The starting design is a nanobody that sits against a helix of its target, ribosome hibernation promoting factor, and reaches across to a neighbouring strand.

Target sequence: MQFQLSGQQIEVTPALRDHATAKLDRLTRLDEKLISLAIVLSVDKLRQRAEGTLGVIGATLHAEATEADMYASIDVLFDKLVNQLRKHREKVSDKHQQEAREARQYG

Starting nanobody: QVQLVESGGGLVRTGGSLRLSCAASGSISDGYLMKWYRQAPGLQREWIATITSSGNTLYASSVEGRFTGSRENEETVYLYLNNLEPEDTAVYYCEVSNYRTGESYWGQGTQVTVSS

Co-folded model of the target and the binder:
């Protein structure tokens, strides 16, 4: 998976980079065919914002989190992305099962 | 206790390519990252790449597009150096770090020299 991490007028420290990078495996354990993840970190008045765009085959998943602490914002962002990826995979699986059932009914 | 051994350095002409390897021995705890750094003479050590246990990679902007990191297995990672230039001359180091505890281990480094 291609990963990009950037700060919008803030410094991405080595500790922030490691924190975000280590969480990539939570996504790739669910789906080995992930295309890309882009994360933008920003600050709006004391609020720490983490925004992520996850590219998968056939879709783009987007999430954001804003907490008082950037490490927490990154954690919440990944929780949301993991949940969205899981739901996306379930939707794809359910559609395939429905299509197989319908094919047998009419075939 | 983890021991790291880098290899694959050498002398290469401008535009050339090298493959560096980093092999870890000993017990690696959960939550580790394997990283590549380099240090040119008279300069500070520069982070250049991070490779996760699943093989996900992140690069410094100075090397993105020219260098590629990969993981062969749980104990071995590679760094492919392409389109090398004299400014890439440095000692290249591997680090294994645990992002949860801050514990880290370093190799002795491997010299890369790029001639014009």
């Amino acid at each position: 998976m291609q990963f990009q991490l950037s700060g919008q007028q803030i410094e991405v420290t080595p500790a922030l980079r490691d924190h975000a990078t280590a969480k990539l495996d939570r996504l790739t354990r669910l789906d080995e065919k992930l295309i890309s993840l882009a994360i933008v970190l920003s600050v709006d008045k004391l609020r720490q914002r983490a925004e992520g765009t996850l590219g998968v085959i056939g879709a783009t998943l987007h999430a954001e989190a804003t907490e008082a602490d950037m490490y927490a914002s990154i954690d919440v962002l990944f929780d949301k992305l993991v949940n969205q990826l899981r739901k996306h995979r379930e939707k794809v699986s359910d559609k395939h099962q429905q299509e197989a059932r319908e094919a047998r009914q009419y075939g | 206790q983890v021991q790291l051994v880098e290899s694959g350095g050498g002398l290469v002409r401008t535009g050339g390519s090298l493959r560096l390897s980093c092999a870890a021995s000993g017990s690696i705890s959960d939550g580790y990252l394997m990283k590549w750094y380099r240090q040119a003479p008279g300069l500070q050590r520069e982070w250049i790449a991070t490779i996760t246990s699943s093989g996900n990679t992140l690069y410094a902007s100075s090397v993105e597009g020219r260098f590629t990191g990969s993981r062969e297995n749980e104990e071995t990672v590679y760094l492919y150096l392409n389109n090398l230039e004299p400014e890439d001359t440095a000692v290249y180091y591997c680090e294994v770090s645990n992002y949860r505890t801050g514990e880290s281990y370093w190799g002795q480094g491997t010299q890369v020299t790029v001639s014009s």

Residues are numbered sequentially along each chain, not by an antibody scheme. All structures and binding effects here come from computation, not measurement.

The binder's CDR2 loop supplies much of the interface. Its T52, S53, S54 and N56 hydrogen-bond to target D25, its T50 and T52 rest on target T21, and its L58 lies against target F3 and R17. In CDR1, K35 forms a salt bridge with target D18. Binder L33 in CDR1 and Y99 in CDR3 cover target D18 and A22, while framework W47 leans on target R17. Each trial mutates the best design so far, called the template.

Problem: How does a binder with L33F and L58F compare with the template?

Solution: It probably underperforms by a wide margin. The leucines fit against target D18 and A22 and target F3 and R17, respectively, but with both turned into phenylalanine the binder cannot be placed reliably. The rings may be too bulky, though neither mutation can be blamed individually.

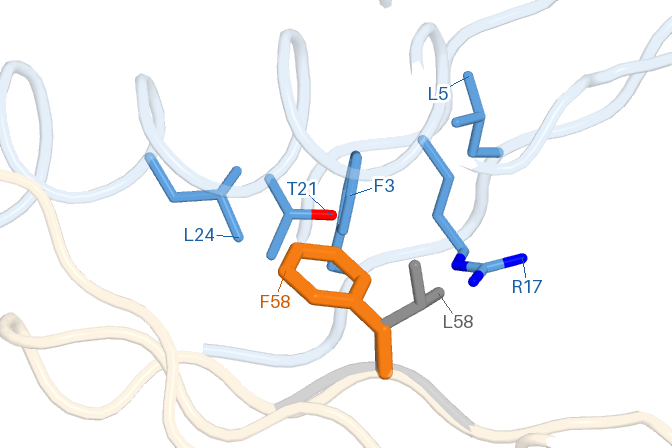
L58F is laid onto the earlier design's pose near target F3, L5, R17, T21 and L24, with the old side chain gray, the new one orange and target residues blue. Dashes in these pictures mark polar contacts in a single prediction; some don't hold up in repeat predictions, and the text doesn't count them.

Problem: Does S53D help, hurt or make no difference?

Solution: It is predicted to be neutral. Binder S53 hydrogen-bonds to target D25, and the aspartate bonds to the same residue through the backbone. It also brings a negative charge close to that of D25, at no evident net cost. The template keeps its serine.

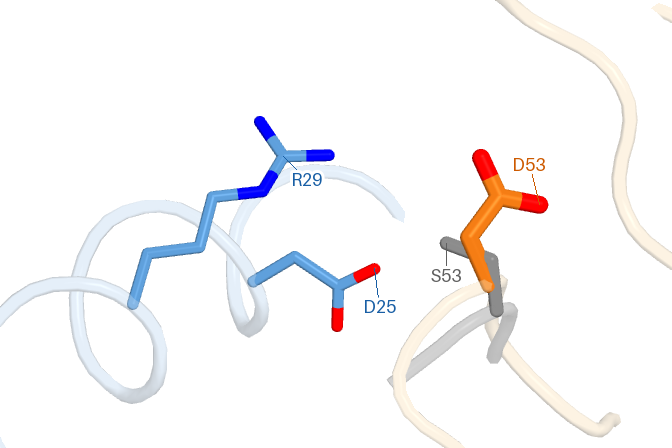
S53D is shown with target D25 and R29.

Problem: Is N56R expected to increase affinity for the target?

Solution: No, a large decrease is expected. Binder N56 nestles against target L24 and hydrogen-bonds to D25 and T28, whereas the arginine variant has no dependable binding position. A positive charge near D25 looks attractive, but the long side chain probably cannot reproduce the close fit of a short amide.

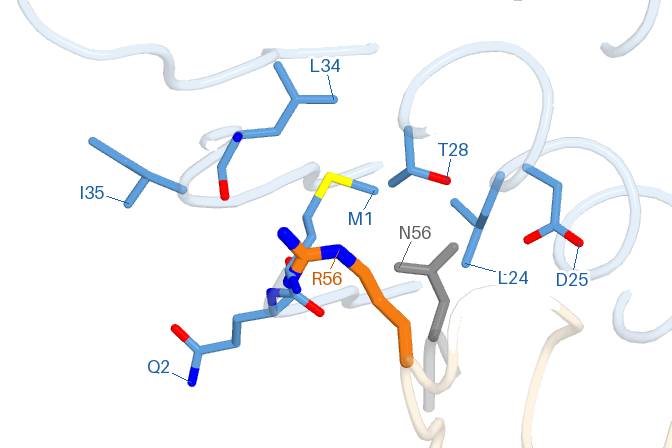
N56R is laid onto the earlier design's pose, with target residues including L24, D25 and T28.

Problem: With M34R and T57V, is binding stronger or weaker?

Solution: Stronger, by prediction, and both mutations enter the template. Binder position 34 in CDR1 has no lasting contact with the target before or after, and position 57 in CDR2 gives up a faint touch on target F3. Nearby, binder N56 settles against target T28, while binder S53 loses a hydrogen bond to target D25. These shifts do not clearly explain the gain, and neither mutation can claim it alone.

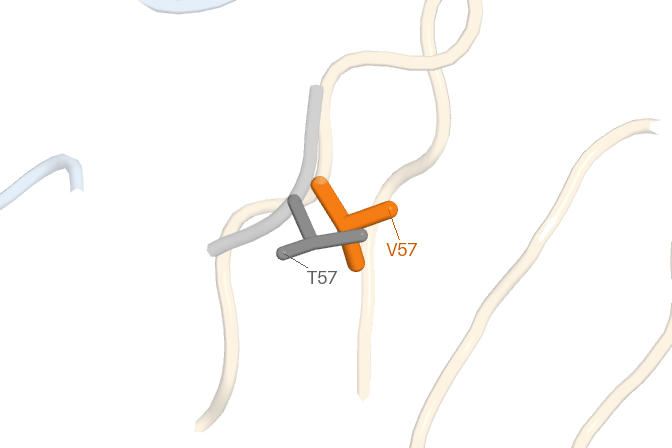
T57V is shown with no target residue close enough to be drawn.

Problem: How do L33I and Y99V together fare against the template?

Solution: They probably fall far short of it. In the template, binder L33 and Y99 both cover target D18 and A22, with the tyrosine also reaching H19. The variant finds no convincing pose. Both new side chains branch close to the backbone and may fit this patch poorly, but this trial cannot separate their effects.

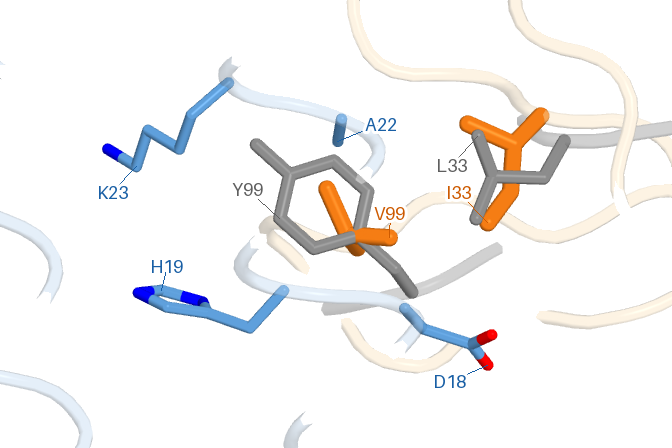
Y99V and L33I are shown with target D18, H19, A22 and K23.

Problem: Is Y99V on its own helpful, harmful or neutral?

Solution: It is predicted to hurt. Valine still touches target D18 but loses H19 and A22, presumably because it lacks the reach of the tyrosine ring. The setback is smaller than with the double mutation, which suggests that L33I adds damage of its own there.

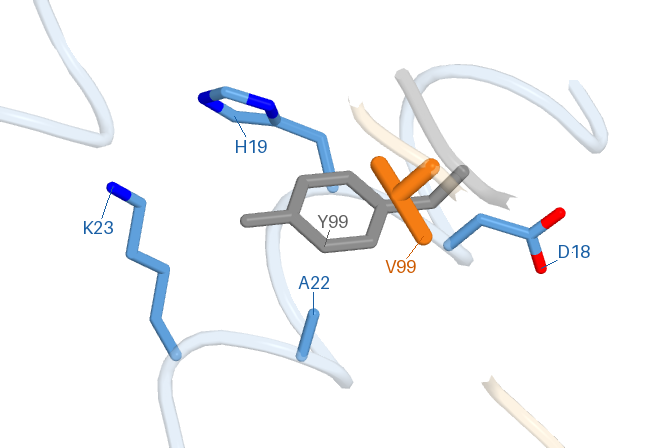
Y99V is shown with target D18, H19, A22 and K23.

Problem: Should we expect Y99I to raise affinity?

Solution: No, affinity is expected to fall. Isoleucine keeps the contact with target A22 but lets go of D18 and H19. Each branched replacement covers only part of what tyrosine covers, so a broad, flat side chain seems better suited to this stretch of helix.

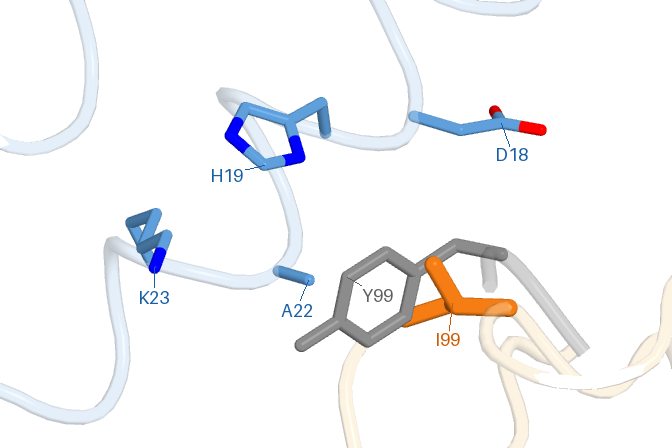
Y99I is shown with target D18, H19, A22 and K23.

Problem: Which word fits the binding of the L58D variant, stronger or weaker?

Solution: Much weaker, according to the prediction. Binder L58 lies against target F3 and R17, and with aspartate there the complex has no trustworthy arrangement. An acid could in principle pair with R17, but it is a poor partner for the F3 ring. Losing a hydrophobic contact and partly burying a charge probably outweigh any attraction.

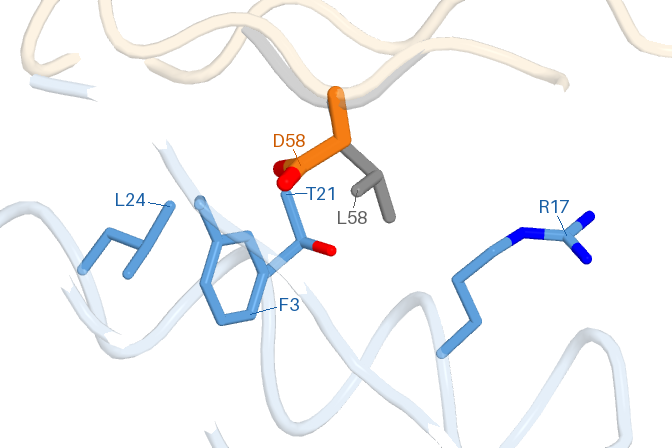
L58D is laid onto the earlier design's pose near target F3, R17, T21 and L24.

Problem: How does G31D measure up to the template?

Solution: It probably outperforms it, and D31 is carried forward. Neither glycine nor aspartate at this CDR1 position holds a stable contact with the target. Elsewhere, binder S53 now hydrogen-bonds to target D25 through its side chain instead of the backbone. An effect on loop shape or overall charge is possible, but the contacts leave the gain unexplained.

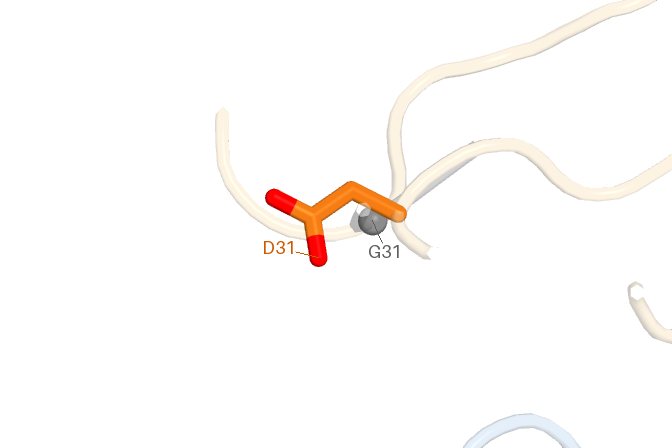
G31D is shown with no target residue near enough to appear.

Problem: How would you rate S54L: helpful, harmful or neutral?

Solution: It is predicted to help, so L54 joins the template. The serine's side-chain hydrogen bond to target D25 goes, but the backbone bond stays, and leucine extends the packing from D25 to T28 and R29. Meanwhile binder S53 returns to a backbone bond with D25, and binder N56 no longer presses against T28. Even polar and charged residues offer carbon surfaces, and covering them seems worth more here than the serine's bond.

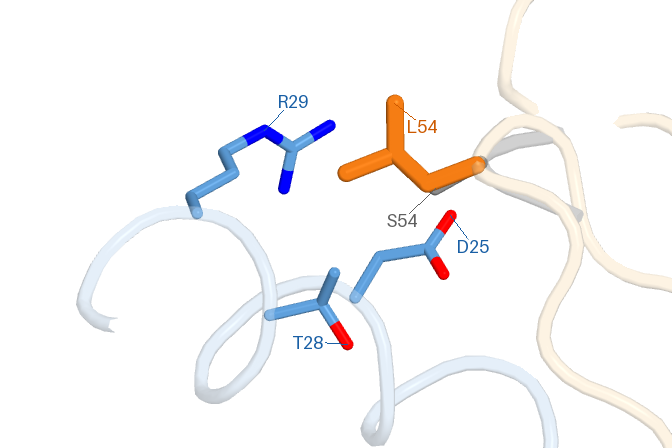
S54L is shown with target D25, T28 and R29.

Problem: Is higher affinity expected from S53E?

Solution: No, little change is expected, and the template stands. Glutamate preserves the backbone hydrogen bond to target D25 while placing a like charge nearby. As with aspartate, the side chain may have enough freedom and surrounding water to soften the repulsion.

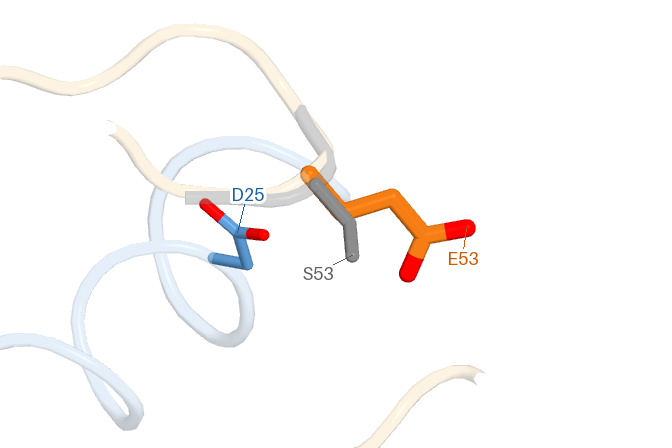
S53E is shown with target D25.

Problem: Does S53F make binding stronger or weaker?

Solution: Neither, as modelled binding is about equal. Phenylalanine keeps the backbone bond to target D25 and adds no contact. With serine, both acids and an aromatic ring faring alike, binder position 53 appears to contribute mainly through its backbone. Serine stays.

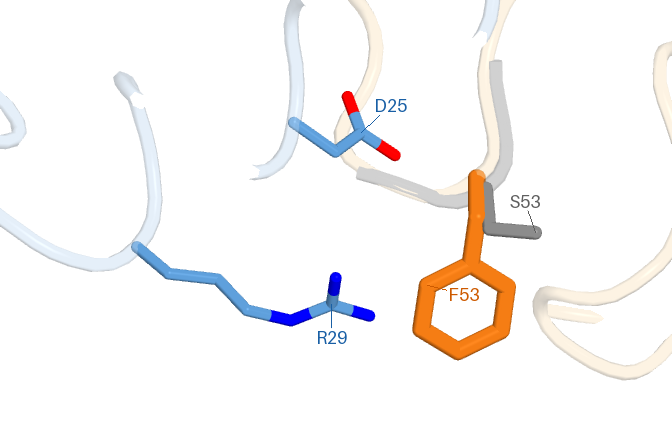
S53F is shown with target D25 and R29.

Problem: Where does L33M leave the binder relative to the template?

Solution: Probably behind it. Methionine retains the leucine's contacts with target D18 and A22 and also reaches T21. However, binder T50 loses its packing against target T21, as do binder T52 against target D25 and binder L58 against target L5. The longer side chain may nudge CDR2 out of place, so a contact gained locally can cost others across the interface.

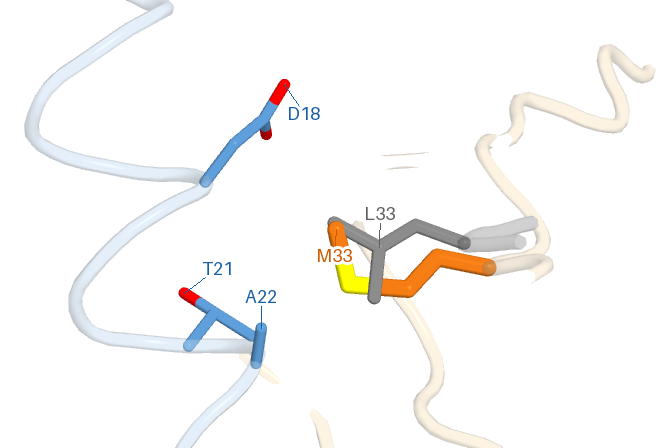
L33M is shown with target D18, T21 and A22.

Problem: Do L54G and S97F together help, hurt or change nothing?

Solution: They are predicted to hurt badly. Glycine keeps the backbone bond to target D25 but gives up the leucine's packing on D25, T28 and R29. In CDR3, F97 lies against target D18, which serine only grazes. Binder T52 and L58 also lose packing on target D25 and L5, respectively, and binder S53 switches to a side-chain bond with D25. Removing the leucine plausibly contributes, given the S54L result, but the new ring may share the blame.

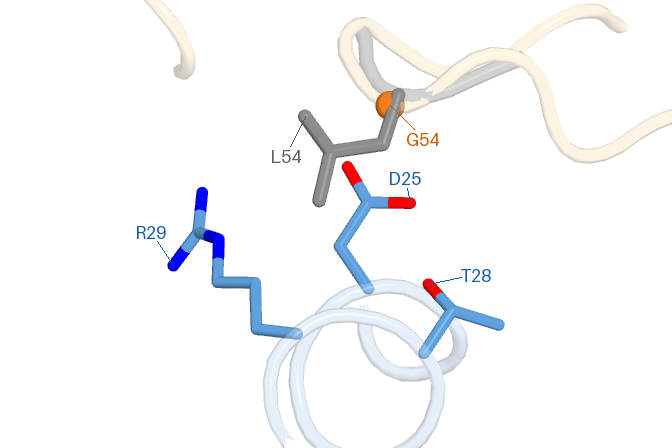
L54G is shown with target D25, T28 and R29.

Problem: Are S97R and R100K expected to improve affinity?

Solution: No, it is expected to stay about the same, and neither is kept. Binder R97 turns a glancing contact with target D18 into a salt bridge, while position 100, also in CDR3, remains without a steady partner. Binder K35 gains packing on D18, but binder L54 slips off target T28 and binder L58 off target L5. These changes may cancel, or the new bridge may add little because K35 already pairs with D18.

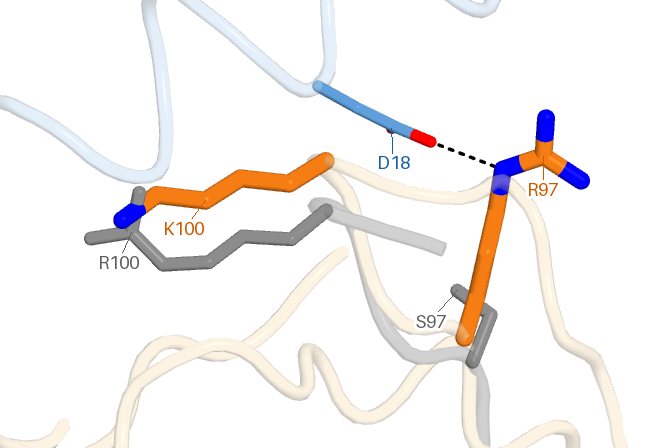
S97R and R100K are shown with target D18.

Problem: Would you call the T50H variant a stronger or a weaker binder?

Solution: It is computed to be far weaker. Threonine simply rests on target T21, whereas histidine also touches R17 and hydrogen-bonds to D18. Yet packing is lost between binder T52 and target D25, and between binder L58 and target L5. The ring probably acts as a wedge where a small residue lets the surfaces close.

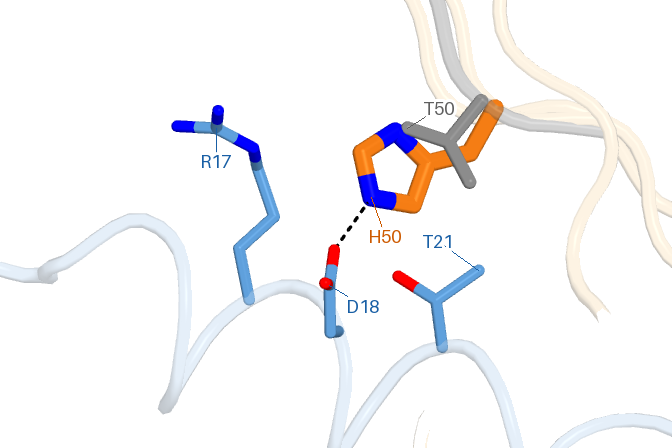
T50H is shown with target R17, D18 and T21.

The best design overall carries G31D, M34R, S54L and T57V. It is predicted to bind far better than the starting nanobody, and its interface is modelled with confidence.

Final sequence: QVQLVESGGGLVRTGGSLRLSCAASGSISDDYLRKWYRQAPGLQREWIATITSLGNVLYASSVEGRFTGSRENEETVYLYLNNLEPEDTAVYYCEVSNYRTGESYWGQGTQVTVSS

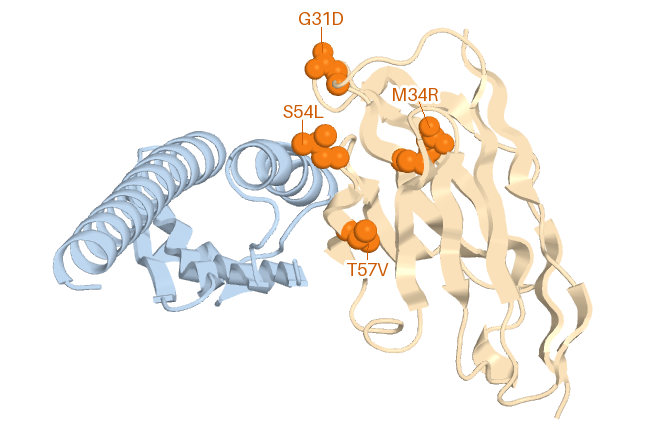
The whole final complex is shown with the target pale blue, the binder pale orange and the side chains that differ from the start as orange spheres.

Against this target, the predictions favor a binder that fits the helix closely from R17 to R29. Around target D25, they favor compact hydrogen-bonding residues at binder T52 and N56, backbone bonds from positions 53 and 54, and a leucine at 54 that extends to target T28 and R29. The side chain at 53 can vary widely. Along the rest of the helix, the favored binder keeps a small T50 on target T21, K35 paired with target D18, L33 on target D18 and A22, W47 on target R17, and an aromatic Y99, which in the final model touches only target A22. At the strand, hydrophobic binder L58 covers target F3 and L5, and framework E64 hydrogen-bonds to target Q4. Binder D31 and the R34 and V57 pair are favored too, without steady contacts to explain why.

The predictions argue against arginine at binder position 56, histidine at 50, aspartate at 58, valine or isoleucine at 99, and the replacements tried for leucine at 33. They favor extra reach where it adds packing, as at 54, provided the rest of CDR2 stays seated on the target.